The target is the fibronectin type-III domain of Interference hedgehog, from Drosophila melanogaster.

Target sequence: VPELLEIEEYSETAVVLHWSLASDADEHLITGYYAYYRPSSSAGEYFKATIEGAHARSFKIAPLETATMYEFKLQSFSAASASEFSALKQGRTQRP

Starting antibody Fv, numbered sequentially along each chain: VH: EVQLVESGGGLVQPGGSLRLSCAASGFTFSKSDMNWVRQAPGKGLEWVSWISKKGKFTYYADSVKGRFTISRDNAKNSLSLQMNSLRDEDTAVYYCARNNPDLDYFAMDVWGQGTTVTVSS VL: DIQMTQSPSSVSASVGDRVTITCRASQGINNDLAWYQQKPGKAPKFLIYAADKLQSGVPSRFSGSGSGTDFTLTISSLQPEDFATYYCLQDYIIEGTFGGGTKVEIK

Predicted complex (target, then binder):
């Protein structure tokens, strides 16, 4: 299970996710990560980003609405399965 | 005019240490993520390290992890690279470069002119 | 790690020629690809971001295309100031990877 460390306010329309894996994680089994996100005010379905590469530890999510708080969760996946989700973490886009 | 100026390069023996600096002007330094990129003589470009706007997160190329430390001082508009346990393969021109604070890309839009590090016995 | 394979390693061309340089990523990188020009003894110059968007001040004879894994830089009519080495960079993730470079030289 990846741990979301920070949601960096990158620009008016983007954030950067930063995460870690436990030192004993089976990284060689990982194909990539799924990031799910939605505006924190929404009860709707999450948007999904597919992040290729087991070694990834950050990812830009764009485009997003300006000055908007989003919530994010992350999971790793392999050919056969996906991990549990990380804890939700909030982050926002910059104001103009 | 956005400018980045590197300094601190020189000749050093293997196993030695060196600290590079990069002075920034012409933009709001604290709004840009910053990078170091190097180029060995006659070779291509190699990304070395990145630091977030507030300095909270850093990333390193595998070839330098544990030996190099990127840091920034936003009050002084300066970026630094502390290089320890230097090896022959670290010989290169070192550039500092910014990510454009107005765009959603990690590509580096402004580069310094570079400072040369030579590691040899 | 994302490997970037750039080809050809060099090209001999005349002023006025159309020059095409390719870059291939080892995994999908969407359109997160930049192109740089570098002349000897100088820092790289930023040309193209997001695969096909020209940086301000870059002549329109430069164009980029591609998405996913296969990308192309084209110089529609080579000028004397265009003899340089060109690099692609994936910026899909923070840990960028440059291609090996393509030297464009006088025929």
């Amino acid at each position: 299970v990846p741990e979301l460390l920070e949601i960096e306010e990158y620009s008016e329309t983007a954030v950067v996710l930063h995460w870690s894996l436990a030192s004993d994680a089976d990284e060689h089994l990982i194909t990539g990560y799924y990031a799910y996100y939605r505006p924190s005010s929404s009860a709707g379905e999450y948007f999904k980003a597919t992040i290729e590469g087991a070694h990834a530890r950050s990812f830009k999510i764009a485009p997003l609405e300006t000055a908007t708080m989003y919530e994010f969760k992350l999971q790793s996946f392999s050919a056969a399965s996906a991990s549990e989700f990380s804890a939700l973490k909030q982050g926002r886009t910059q104001r103009p | 005019e956005v400018q980045l100026v590197e300094s601190g390069g020189g000749l050093v023996q293997p196993g030695g240490s060196l600290r590079l600096s990069c002075a920034a002007s012409g933009f709001t330094f604290s709004k840009s993520d910053m990078n170091w990129v190097r180029q060995a003589p006659g070779k291509g470009l190699e990304w070395v390290s990145w630091i977030s706007k507030k300095g909270k997160f850093t990333y390193y190329a595998d070839s330098v992890k544990g030996r190099f430390t990127i840091s920034r001082d936003n009050a002084k508009n300066s970026l630094s690279l502390q290089m320890n346990s230097l090896r022959d393969e670290d010989t290169a021109v070192y550039y500092c470069a910014r990510n454009n604070p107005d765009l959603d890309y990690f590509a580096m839009d402004v580069w310094g002119q570079g400072t040369t590090v030579t590691v040899s016995s | 790690d994302i490997q970037m394979t750039q080809s050809p390693s060099s090209v001999s061309a005349s002023v006025g020629d159309r020059v095409t340089i390719t870059c291939r990523a080892s995994q999908g990188i969407n359109n997160d690809l930049a192109w740089y020009q570098q002349k000897p003894g100088k820092a790289p110059k930023f040309l193209i971001y997001a695969a096909d968007k020209l940086q301000s001040g870059v002549p329109s004879r430069f164009s980029g295309s591609g998405s996913g894994t296969d990308f192309t830089l084209t110089i529609s009519s080579l000028q004397p100031e265009d003899f340089a080495t060109y690099y692609c960079l994936q910026d899909y993730i923070i840990e960028g990877t440059f291609g090996g470079g393509t030297k464009v030289e006088i025929k």

Every structure and binding outcome here comes from a model, not from a measurement.

## Leucine at light 92

Does light Y92L damage the interface? Yes, predicted binding suffers badly. The tyrosine rests against target F59 and hydrogen-bonds to the backbone of target T50 and E52. Leucine's side chain cannot make those bonds, a plausible cause, though the new pose is uncertain.

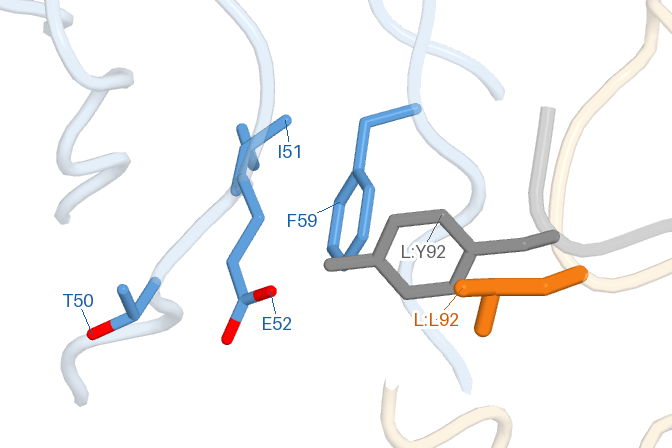
Light Y92L, with the old side chain gray, the new one orange, and target T50, I51, E52 and F59 blue. Dashes in these pictures mark polar contacts in a single prediction; some don't hold up in repeat predictions, and the text doesn't count them.

## An acid and a larger ring

Should heavy K53D + light Y92W bind worse than the current lead, still the starting design? Yes, far worse in the model. Heavy K53 lies against target Y10, near acidic residues that might repel aspartate, while tryptophan lacks the hydroxyl of light Y92. No reliable pose emerges, and either change could be responsible.

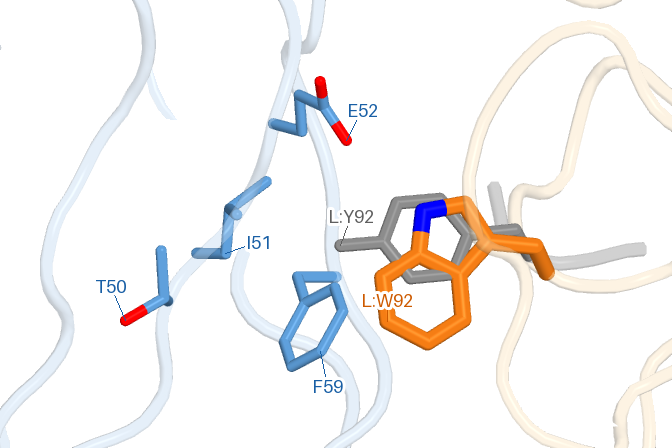
Light Y92W beside target T50, I51, E52 and F59.

## Asparagine at heavy 59

Does heavy Y59N raise binding? No, it is predicted to lower it. The tyrosine touches target H18, R57 and S58, hydrogen-bonding to the histidine and the arginine's backbone. Asparagine is probably too short to span that patch, but its placement is unresolved.

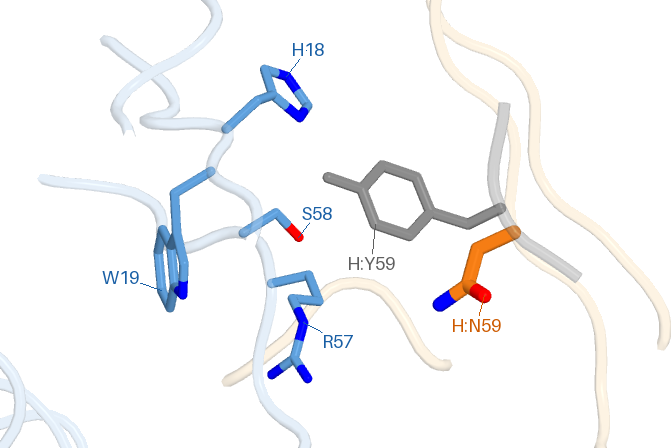
Heavy Y59N with target H18, R57 and S58.

## An amide and a hydroxyl

Does heavy D33N + heavy F57Y harm binding? Yes, the predicted loss is large. Heavy D33 sits near the like-charged target E8, and heavy F57 covers target E6 and H18. Removing a charge and adding a hydroxyl look mild, and without a trustworthy pose the drop goes unexplained.

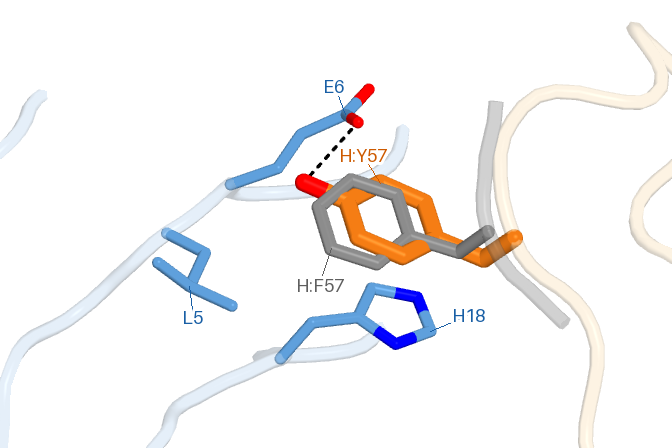
Heavy F57Y near target L5, E6 and H18.

## Lysine and proline

Is heavy S52K + heavy N99P expected to trail the current lead? Yes, by a wide margin. Heavy S52 only grazes target E8, as heavy N99 does target Y10. Lysine might crowd the site or proline distort CDR-H3, but the model settles on no clear arrangement.

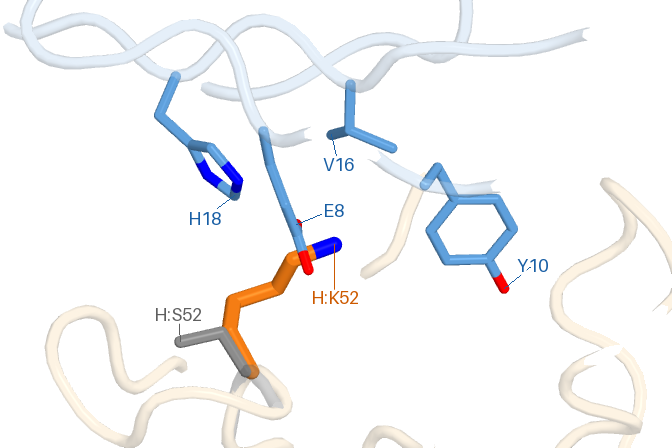
Heavy S52K laid onto the earlier design's pose, with target E8, Y10, V16 and H18.

## Valine at heavy 53

Does heavy K53V strengthen binding? No, the prediction is flat. Lysine's contact with target Y10 gives way to a faint one with target E8. Elsewhere, heavy D104 picks up target A62, while light Y92 loses its bond to target T50.

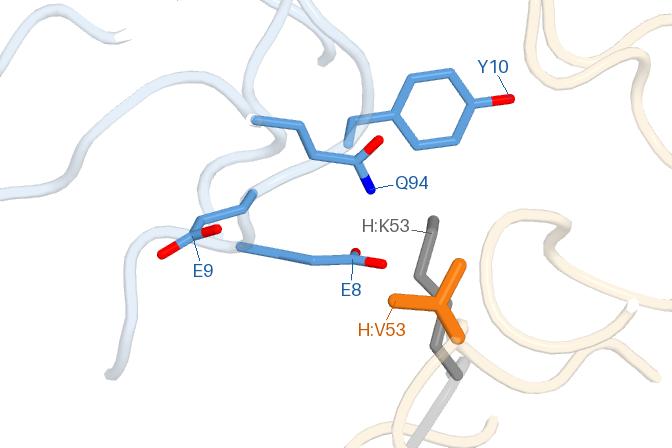
Heavy K53V among target E8, E9, Y10 and Q94.

## Arginine and tryptophan

Does heavy D33R + light Y92W hurt the interface? Yes, binding likely suffers greatly, and the pose is uncertain. Arginine would seem a better neighbour for target E8 than aspartate. Both designs with light Y92W fare poorly, hinting that tryptophan fits badly beside target F59, though neither tests it alone.

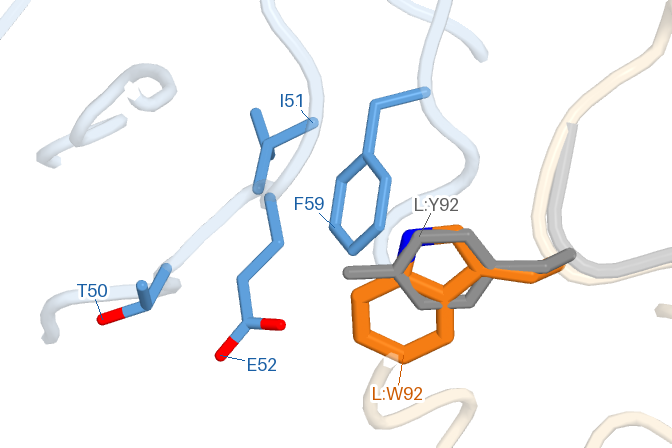
Light Y92W with target T50, I51, E52 and F59.

## An amide on each chain

Should heavy S52N + light G96Q bind worse than the current lead? No, it is predicted to bind better, and both changes carry forward. Where serine only brushes target E8, the longer asparagine donates a hydrogen bond to it. Light 96 has no lasting target contact before or after, so the bond is the likelier explanation, although the changes are not separated here.

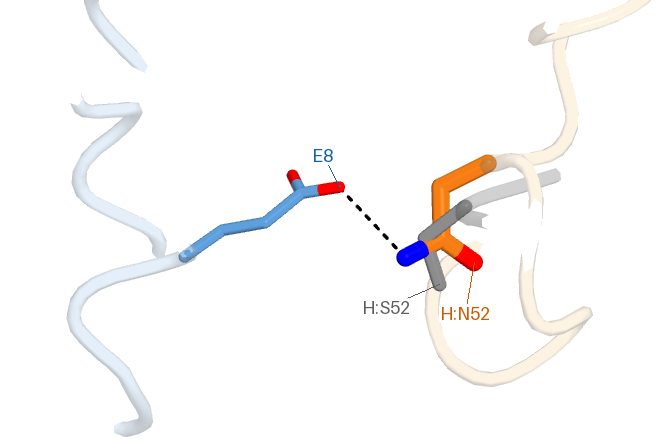
Heavy S52N beside target E8.

## Arginine at light 53

Does light K53R improve binding? No, modelled binding stays level. This CDR-L2 position keeps its positive charge, and neither side chain steadily reaches the target.

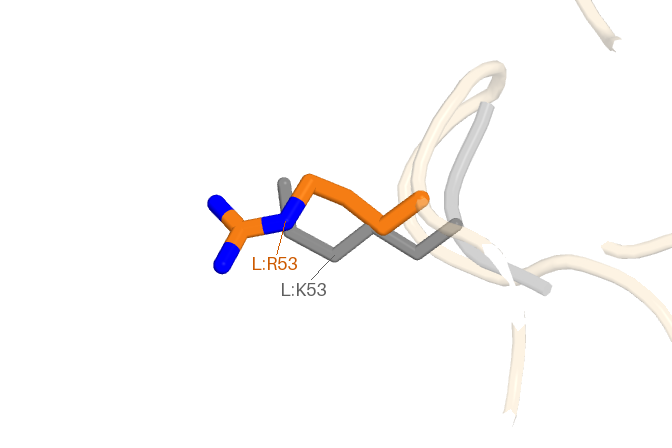
Light K53R, with no target residue close enough to draw.

## Methionine and serine in CDR-H2

Does heavy K53M + heavy F57S weaken the interface? No, binding likely holds. Methionine settles against target Y10, which lysine now only skims. Serine keeps the ring's contact with target H18 and hydrogen-bonds to target E6. Among other shifts, heavy N52 moves its bond from target E8 to E6, and heavy K56 loses its salt bridge to target E6. Gains and losses may cancel.

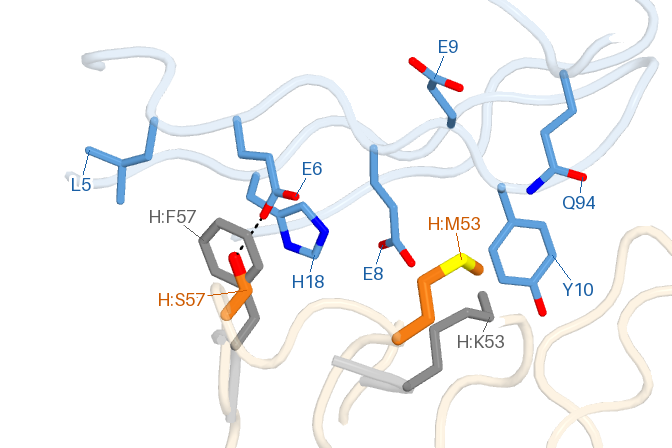
Heavy K53M + heavy F57S with target E6, E8, Y10 and H18.

## Threonine at heavy 99

Does heavy N99T raise binding? In the model it does, and this design becomes the current lead. Asparagine has no steady target contact, whereas threonine lightly touches target Y10, and the backbone of heavy Y105 gains a hydrogen bond to that same residue. The branched side chain may help by positioning CDR-H3.

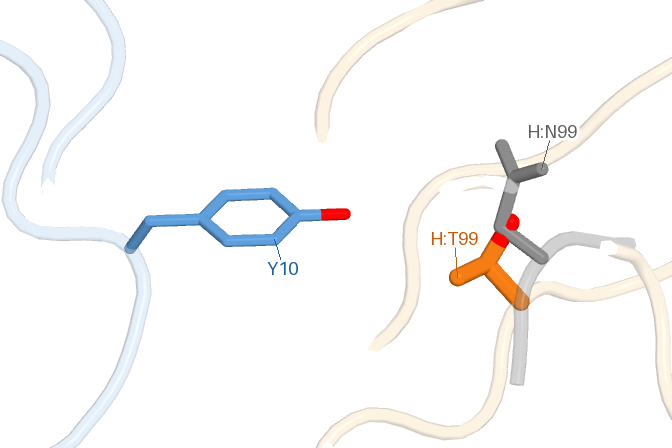
Heavy N99T next to target Y10.

## Amides at heavy 50 and light 95

Does heavy W50N + light E95Q damage the interface? No, predicted binding is about the same. Heavy 50 lets go of target H18, while light 95 still just reaches target S58. Heavy Y59 also loses target R57, and heavy Y105 its bond to target Y10. The contacts don't explain why this costs so little.

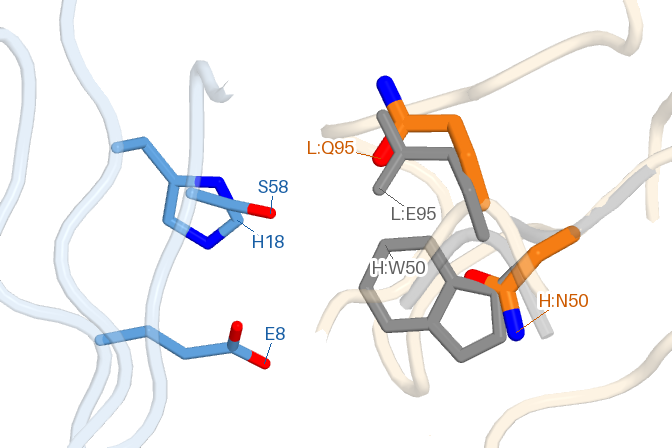
Heavy W50N + light E95Q with target E8, H18 and S58.

## Threonine at heavy 53

Should heavy K53T fall behind the current lead? Yes, it is expected to bind worse. Lysine grazes target E8 and Y10, and threonine holds neither. Losing a positive charge near an acid could matter, but valine and methionine are tolerated in earlier designs, so charge alone is not the answer.

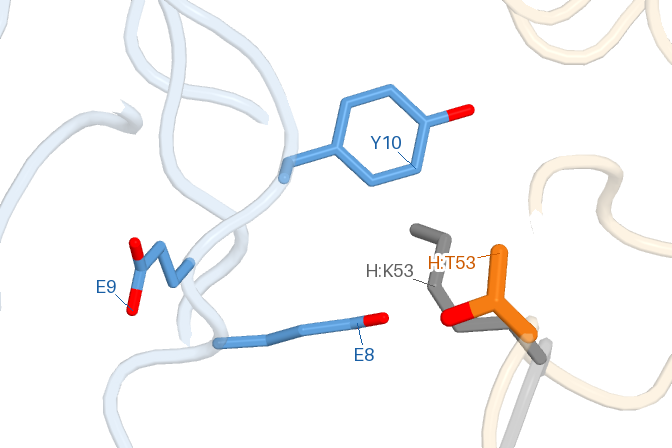
Heavy K53T near target E8, E9 and Y10.

## Serine and arginine

Does heavy N52S + heavy Y105R boost binding? No, computed binding is flat. Serine gives up the bond to target E8, and heavy 105 loses its backbone bond to target Y10 while bringing a positive charge near target K60. Heavy K53 gains packing and a backbone bond at target Y10, which may compensate.

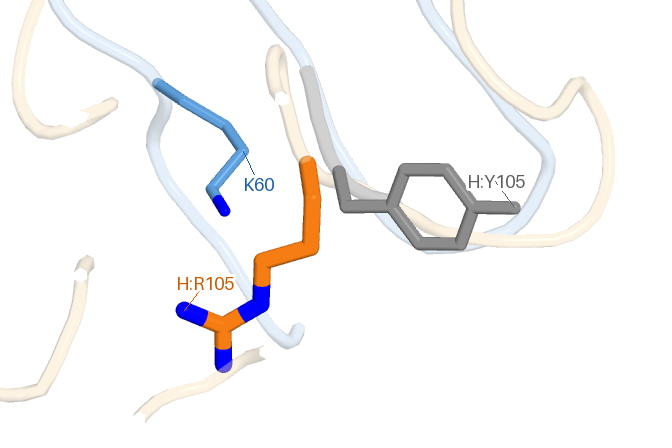
Heavy Y105R beside target K60.

## Proline at heavy 105

Is heavy Y105P bad for the interface? Yes, binding likely suffers. The backbone bond to target Y10 survives, and heavy D104 even gains packing against target K60, so the contacts offer no explanation. Proline may restrict the loop unfavorably.

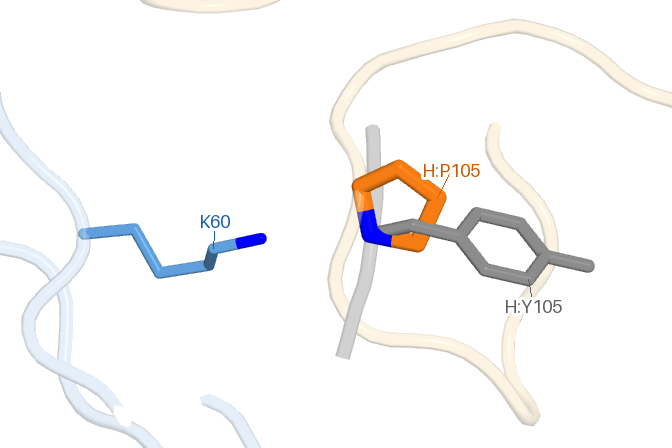
Heavy Y105P near target K60.

## An acid on each chain

Would heavy N52D + light D32E bind worse than the current lead? Yes, according to the model. Light 32 keeps its salt bridge to target K60, but heavy 52 trades its hydrogen bond to target E8 for a like charge beside it. That repulsion is a plausible cause, and heavy Y105 also loses its bond to target Y10.

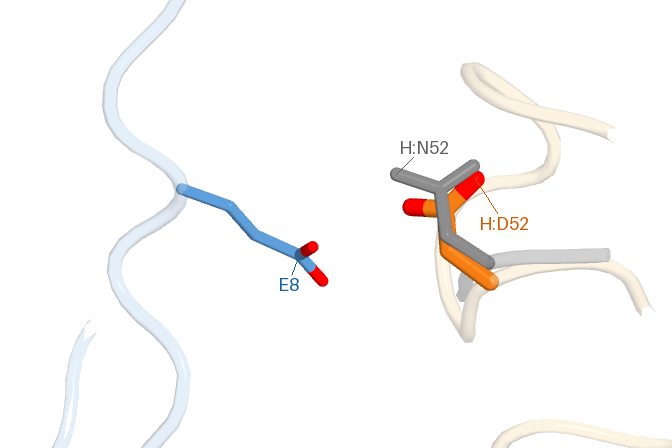
Heavy N52D beside target E8.

## Alanine and tryptophan

Does heavy D33A + light I93W raise binding? It does, with a large predicted gain, and both changes join the current lead. Isoleucine has no steady target contact, but the broader tryptophan lies across target I51, A56 and F59, a hydrophobic patch. Alanine gives up aspartate's hydrogen bond and packing with target Y10, yet removes a negative charge near target E8. Either change, or both, could drive the gain.

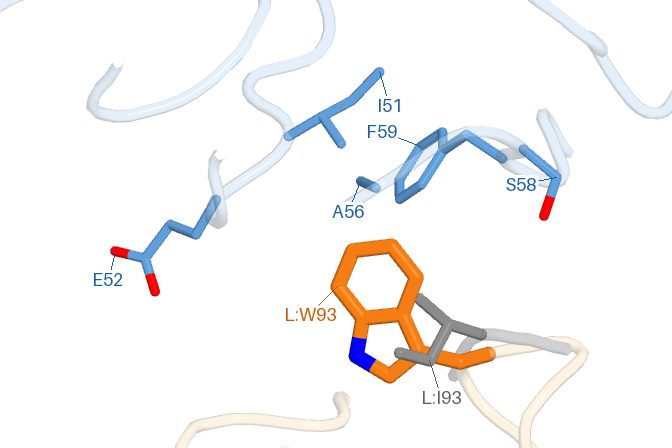
Light I93W with target I51, A56 and F59.

## Glutamate and valine

Does heavy Y59E + heavy L103V harm the interface? Yes, predicted binding drops. Glutamate loses the tyrosine's bonds to target H18 and R57 and scarcely reaches target S58. Valine skims target Y10 and S11 just as leucine does, so the missing tyrosine is the likelier cause, in keeping with heavy Y59N.

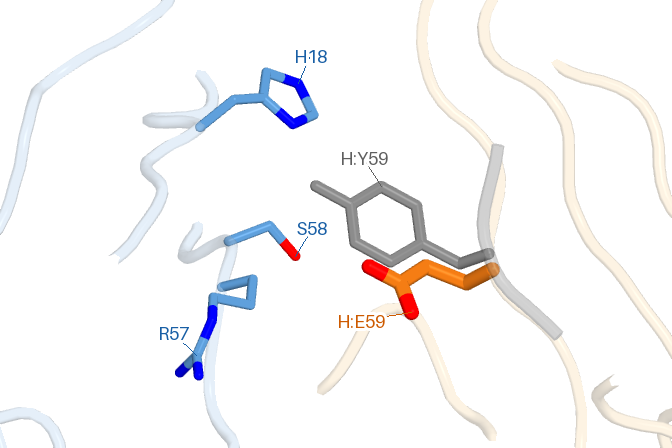
Heavy Y59E with target H18, R57 and S58.

## What the predictions favor

The best design carries heavy D33A + heavy S52N + heavy N99T + light I93W + light G96Q. It is predicted to bind far better than the start, with a confidently modelled interface.

Its sequence: VH: EVQLVESGGGLVQPGGSLRLSCAASGFTFSKSAMNWVRQAPGKGLEWVSWINKKGKFTYYADSVKGRFTISRDNAKNSLSLQMNSLRDEDTAVYYCARTNPDLDYFAMDVWGQGTTVTVSS VL: DIQMTQSPSSVSASVGDRVTITCRASQGINNDLAWYQQKPGKAPKFLIYAADKLQSGVPSRFSGSGSGTDFTLTISSLQPEDFATYYCLQDYWIEQTFGGGTKVEIK

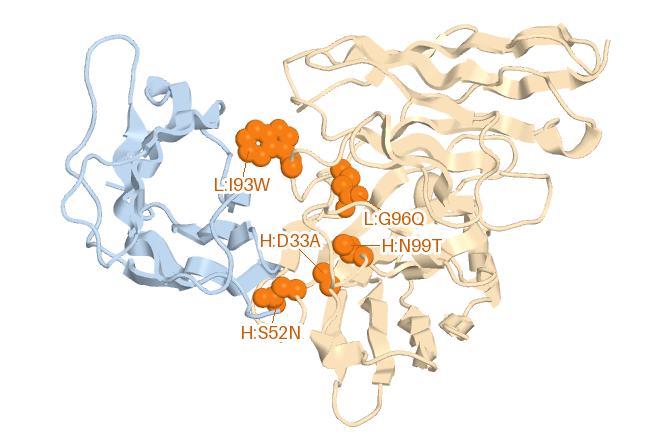
The whole final complex, with the target pale blue, the binder pale orange and the changed side chains as orange spheres.

The predictions favor aromatic side chains around target F59 and H18: tyrosine at light 92, tryptophan at light 93 (tested only with heavy D33A) and tyrosine at heavy 59. Heavy W50 and F57 also touch target H18, but each can be replaced in a paired change without clear predicted cost.

Along the target's acidic stretch at E6, E8 and E9, the favored design offers a neutral hydrogen-bond donor at heavy 52, lysines at heavy 53 and 56, and a small uncharged residue at heavy 33. Target K60 pairs with an acid at light 32. In CDR-H3, threonine is preferred to asparagine at heavy 99. Heavy D104 bonds to target S11 and T13, and heavy F106 covers target Y10, V16 and K60, though neither binder position is varied.

The predictions argue against replacing light Y92 or heavy Y59, and against threonine at heavy 53 or proline at heavy 105. Less certainly, because the changes come in pairs, they also disfavor a charge of either sign at heavy 52 and proline at heavy 99.